# Side-chain swaps in a minibinder against an RdgB/HAM1 pyrophosphatase

The target was a bacterial non-canonical purine NTP pyrophosphatase of the RdgB/HAM1 family. Its site combined polar and charged loop residues with a stretch of aromatic and aliphatic side chains, mostly on helices.

Target sequence: MSLHFVTGNKNKLREAEKIIGISLVSSDFNLIEIQDRDVKKIAEHKVREAWGMAHEPVFVWDQAVYMDCLNGFPGPLIKWFWEQVTLEKMCQIANYFDNHAITTETALAYFDGKEIKTFTARREGTMPQAPRGDKGWGWDAIFIPAGSAKTYAEMDEDEMLQHRTHRVTLEKLRDYLKAITL

Starting binder, a 66-residue design with two helices: EEEEEEEEIEEEIEELEKKLLEYFEKQLKDLKKLDLSDDEWIEQFVKIVEKFDAAFKATSELRDRL

Computed backbone of the complex, before any changes:
């Protein structure tokens, strides 16, 4: 069985192969992404597009970041959001409302041509008063996962992965794949 | 054909969402040009966010009817 993961990031591919326990085919398709508030709908639309290109079993994932002081915004628009307003401004907004509650969610969608299977995981956390750390990428410097005093950007890779929601979704995919191959 | 109609409607929703995002980007760029205090900026930004969050909820509801 040949399983595709749509990513151009070799580190993500390596992590996924380690967790799932099989070799993956890396595909860097130029997928059309819908703009929706529901990260599960985005992942499901994206995996259907990916299957249409690969015609092989394939999975994708997307992440959302929910700021409580903005009633859950940006959600799945998180990449667009921090690129438009900066991480510093995001922290300033939380400071203004005196509300630093934040949640992240990964939706991983798998499709084998028969039925889309979607796995999700959420993690609550806290925004710092200002971005901290220089590791990772994206919004990592403004997210302190519950159970830690560090932002993701202050953690090494092994520590960071212990708190990542995409790890949980990959483990769920692994378990699902083992169940259907027996 | 029902499948072809659903594809056309999905494309229209996607185009609307793209235009909404472009308009939101323009609103943020225009806001950056104003000489506002940090508090004033945040207050205007939140109004922009609330408007566009409501619009994306509406397009999401339209997609749900497919």
């Amino acid at each position: 069985m040949s399983l595709h993961f749509v990513t151009g990031n070799k580190n993500k591919l390596r992590e996924a192969e380690k967790i799932i326990g099989i070799s993956l085919v890396s595909s860097d398709f130029n997928l059309i992404e819908i703009q929706d508030r529901d990260v599960k709908k985005i992942a499901e639309h994206k995996v259907r597009e990916a299957w249409g290109m690969a015609h092989e079993p394939v999975f994708v994932w997307d992440q959302a970041v929910y700021m409580d002081c903005l009633n859950g915004f940006p959600g799945p628009l998180i990449k667009w959001f921090w690129e438009q307003v900066t991480l510093e401004k995001m922290c300033q907004i939380a400071n203004y409302f005196d509300n630093h509650a934040i949640t992240t969610e990964t939706a991983l969608a798998y499709f084998d041509g028969k039925e889309i299977k979607t796995f999700t995981a959420r993690r609550e956390g806290t925004m710092p008063q200002a971005p901290r750390g220089d590791k990772g990428w994206g919004w990592d410097a403004i997210f302190i996962p519950a159970g830690s005093a560090k932002t993701y950007a202050e953690m090494d890779e092994d520590e960071m992965l212990q708190h990542r929601t995409h790890r949980v979704t990959l483990e769920k995919l692994r378990d699902y794949l083992k169940a259907i191959t027996l | 054909e029902e499948e072809e109609e659903e594809e056309e409607i999905e494309e229209e929703i996607e185009e609307l969402e793209k235009k909404l995002l472009e308009y939101f980007e323009k609103q943020l760029k225009d806001l950056k040009k104003l000489d506002l205090s940090d508090d004033e900026w945040i207050e205007q930004f939140v109004k922009i966010v609330e408007k566009f969050d409501a619009a994306f909820k509406a397009t999401s509801e339209l997609r749900d009817r497919l």

All structures and binding effects described here were computed, not measured.

## Round 1: E14I

E14I, in the binder's first helix, was predicted to strengthen binding. The glutamate had rested on target I34 and hydrogen-bonded to H45, while isoleucine kept only the I34 contact. A nonpolar side chain probably suited that neighbor well enough to outweigh the lost bond. The swap entered the working design.

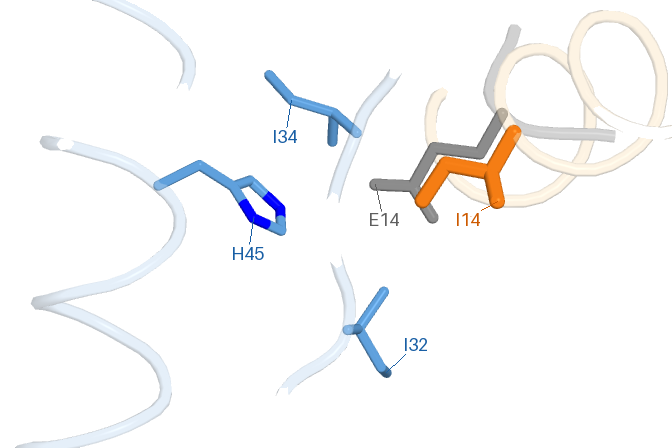
E14I beside target I32, I34 and H45, with the old side chain gray, the new one orange and target residues blue. Dashes in these pictures mark polar contacts in a single prediction; the text goes by what most predictions agree on, which may be fewer bonds.

## Round 2: E17Q and F52V

Together, E17Q and F52V left predicted binding about level and were not kept. Glutamine preserved the hydrogen bond to the target's Q35 backbone. In the second helix, F52 had reached target F73, L77 and W80, whereas valine reached only F73, with no evident net cost to the pair.

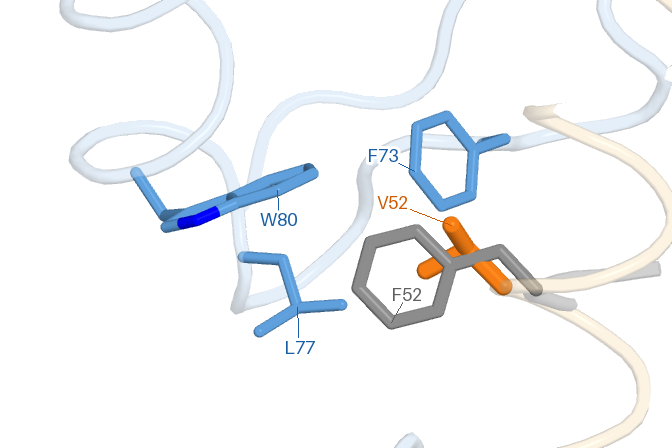
F52V with target F73, L77 and W80.

## Round 3: D39L and V49I

The pair D39L and V49I was computed to be unfavorable and was dropped. Both positions kept their target partners, Y96 and F73 respectively. Binder W41 gained contact with I93, but the salt bridge from binder D38 to K89 and the hydrogen bond from binder E43 to Y96 disappeared, which may explain the decline.

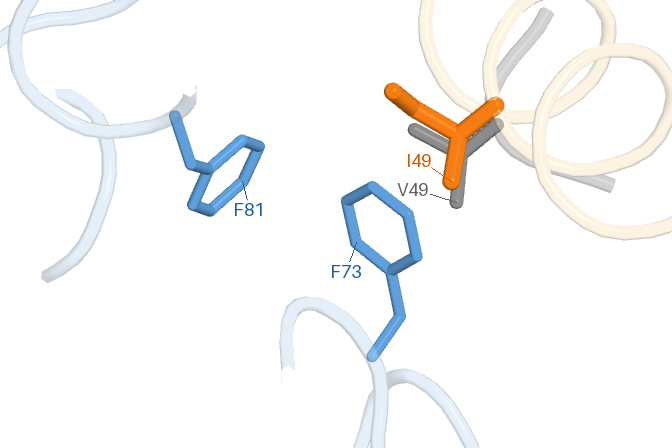
V49I with target F73 and F81.

## Round 4: E10T

E10T made no appreciable difference to predicted binding and was set aside. The glutamate had only grazed target I34 and H45, and threonine made no lasting contact, so there was probably little to lose.

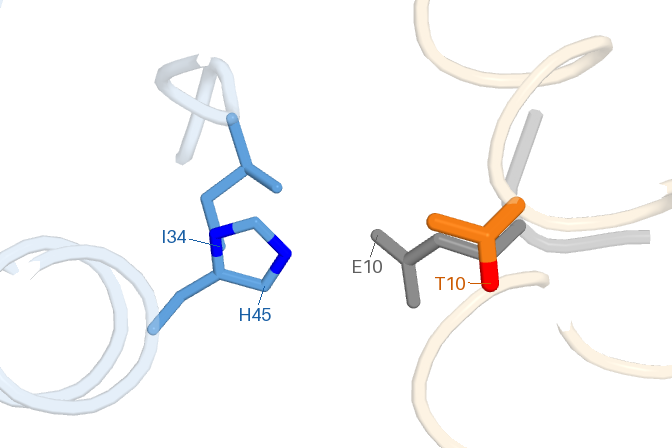
E10T near target I34 and H45.

## Round 5: V46A

V46A was predicted to be harmless, though no improvement, and V46 stayed. Alanine still touched target F97, and binder I42 now reached that ring too, perhaps offsetting the smaller side chain and the loss of the D38 salt bridge to target K89.

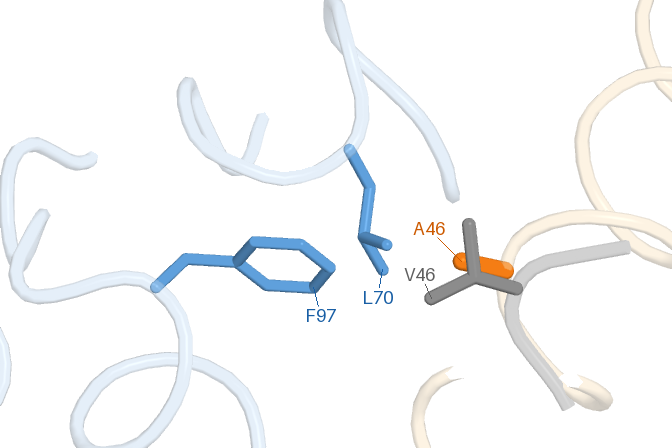
V46A with target L70 and F97.

## Round 6: E10A

With E10A, the computed outcome was essentially unchanged, and the glutamate remained. Like threonine, alanine gave up the faint contacts with target I34 and H45, supporting the view that this position lay outside the useful interface.

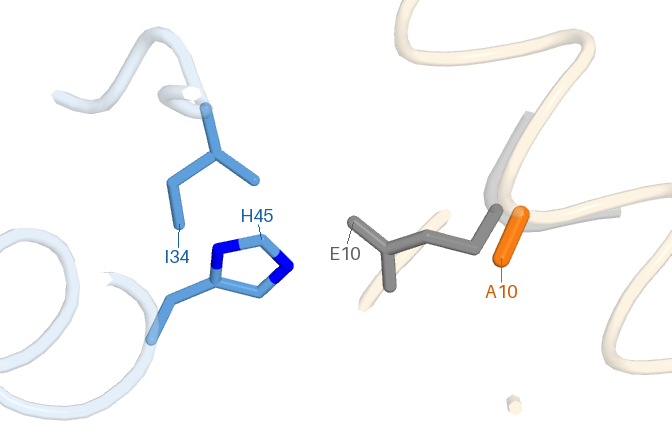
E10A near target I34 and H45.

## Round 7: F45V

F45V was computed to be favorable and joined the working design. The phenylalanine had lain against target F81, V85 and I93, while valine merely brushed F81 and I93. However, binder L28 now met V85 and binder W41 met I93. Removing the bulky ring may have let these neighbors settle onto the hydrophobic surface.

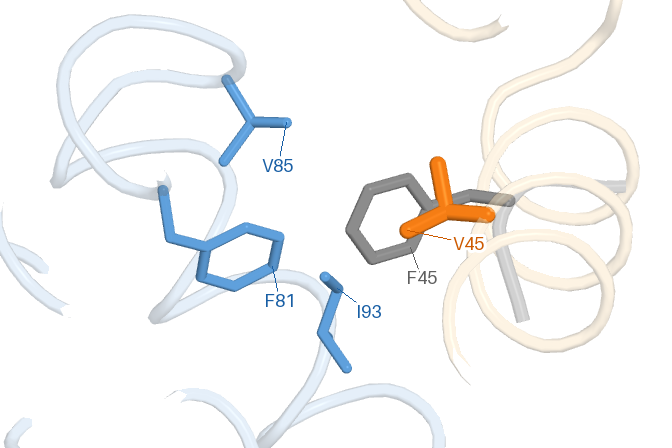
F45V with target F81, V85 and I93.

## Round 8: I42V

I42V was predicted to be neutral and was not adopted in this round. Valine, one carbon smaller, held the same contacts with target I93 and Y96, suggesting that the extra methyl contributed little.

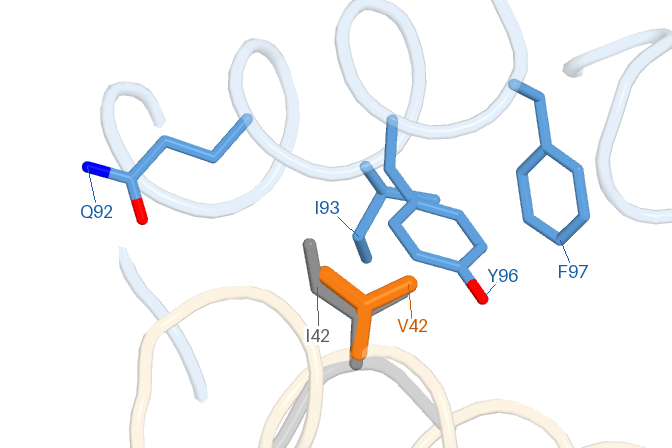
I42V with target Q92, I93, Y96 and F97.

## Round 9: K32M and I42V

Combining K32M with I42V also left predicted binding about the same, and neither was retained. K32 had no stable target contact by then, whereas methionine reached V85 and K89. V42 kept I93 and Y96. The added packing brought no net gain, possibly because binder E25 lost its hydrogen bond to target W80.

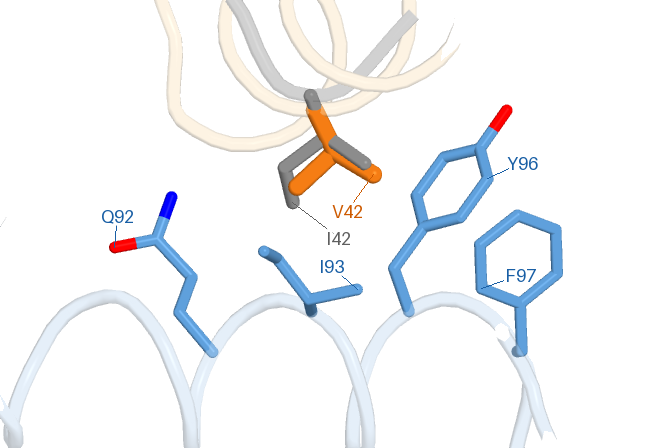
I42V with target Q92, I93, Y96 and F97.

## Round 10: E17H and R63L

E17H with R63L was predicted to weaken binding and was rejected. Histidine maintained the contacts with target Q35, but leucine gave up the arginine's packing on I34 and its salt bridge to D36. Binder S60 also lost its hydrogen bond to K41, and binder K57 came close to the like-charged R37. Poorer polar pairing was a plausible cause, though neither swap was isolated.

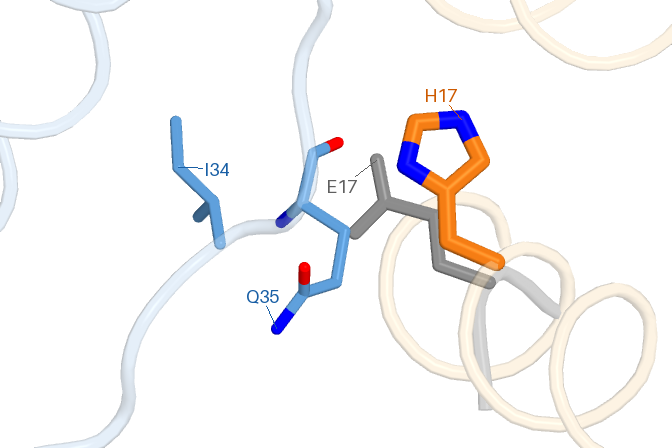
E17H with target I34 and Q35.

## Round 11: D53N

D53N had little effect on computed binding, so the aspartate stayed. The neutral amide traded a salt bridge with target R37 for packing against F73, apparently an even exchange.

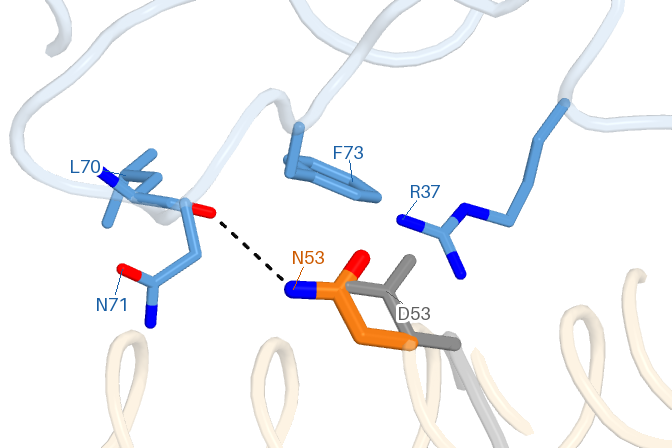
D53N with target R37, L70, N71 and F73.

## Round 12: E17D and R63N

E17D and R63N together were predicted to be harmful and were discarded. The shorter aspartate still touched target Q35 but lost the hydrogen bond to its backbone. Asparagine scarcely reached I34 or D36 and could not form a salt bridge. Binder I14 also lost contact with target I32. Either shortening could have contributed, and new contacts elsewhere did not compensate.

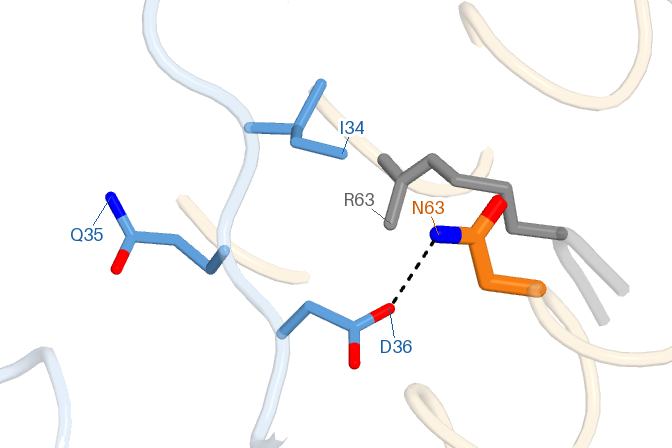
R63N with target I34, Q35 and D36.

## Round 13: Y23E and I42V

Y23E paired with I42V was predicted to strengthen binding, and both entered the working design. V42 kept target I93 and Y96, while neither residue at binder position 23 contacted the target steadily. Since I42V alone had been neutral on this background, Y23E appeared to make the difference, at least alongside V42.

The effect was presumably indirect. Binder L21, F24 and D38 gained contacts with target L77, F73 and Q92 respectively, while binder E25 let go of W80 and binder L28 of V85.

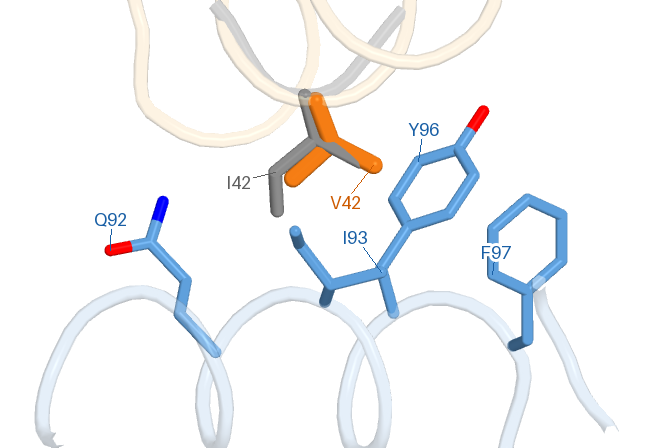
I42V with target Q92, I93, Y96 and F97.

## Round 14: L21M

L21M was computed to be neither helpful nor harmful, and leucine remained. The flexible methionine preserved packing on target L77 and W80 and added Q35, so either hydrophobic side chain seemed adequate.

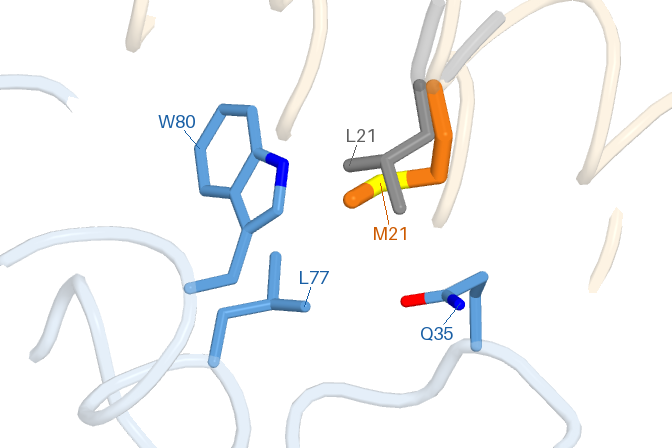
L21M with target Q35, L77 and W80.

## Round 15: L28I and V45A

L28I plus V45A was predicted to weaken binding and was not carried forward. Leucine had packed against target W80 and Q84, but isoleucine, branching nearer the backbone, only skimmed Q84 and V85. Alanine lost the valine's light touch on I93. Other contacts reshuffled, and the pair may have left this patch underfilled.

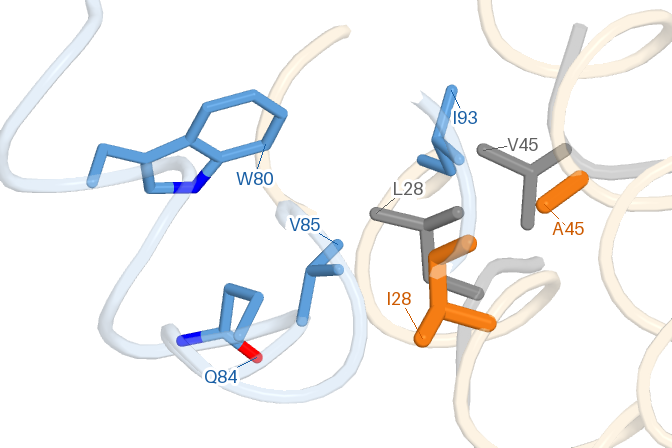
L28I and V45A with target W80, Q84, V85 and I93.

## Round 16: E17Q

On its own, E17Q was computed to be unfavorable, and E17 stayed. Glutamine kept both contacts with target Q35, so the local picture did not explain the result. Elsewhere, binder I14 lost I32 and binder S60 lost its hydrogen bond to D36, although contacts with target W80 and V85 returned. The neutral result in round 2 had involved F52V and an earlier background.

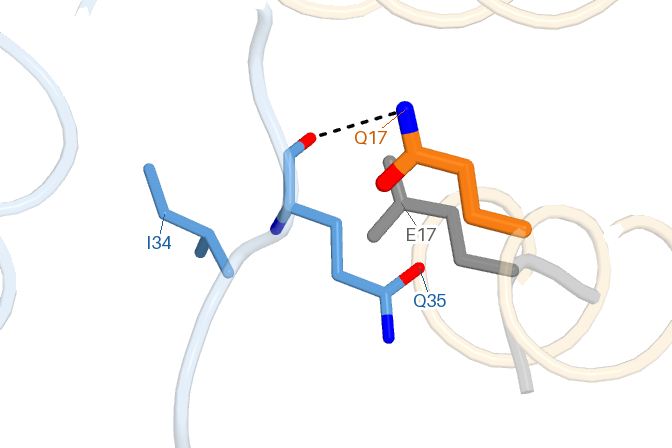
E17Q with target I34 and Q35.

## The final design

The best design came from round 13 and carried E14I, Y23E, I42V and F45V. It was predicted to bind far more strongly than the start, with a confidently modelled interface.

Final sequence: EEEEEEEEIEEEIIELEKKLLEEFEKQLKDLKKLDLSDDEWVEQVVKIVEKFDAAFKATSELRDRL

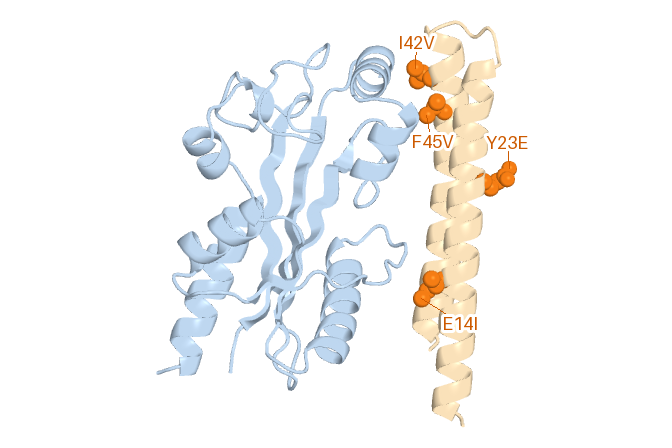
The final complex, with the target pale blue, the binder pale orange and side chains differing from the start as orange spheres.

## What this target wants

The predictions favored a hydrophobic core that fitted the surface without excess bulk. Binder L21, F24, L28 and V49 covered the target patch around F73, L77 and W80, while binder W41, V42 and V46 covered V85, I93, Y96 and F97. Position 45 did better with valine than phenylalanine, and position 14, near target I32 and I34, with isoleucine than glutamate. Glutamate at position 23 seemed to help from outside the interface.

Around that core, the predictions favored keeping binder E17 against the target's Q35 backbone and the long, basic R63 near I34 and D36, though R63 was only ever changed together with E17. Binder E43, S60 and D64 supplied polar links to target Y96, D36 and K41. Positions 10, 21, 46 and 53 tolerated the swaps tried. The changes to avoid were E17Q alone, replacing E17 and R63 together, and the pairs D39L with V49I and L28I with V45A.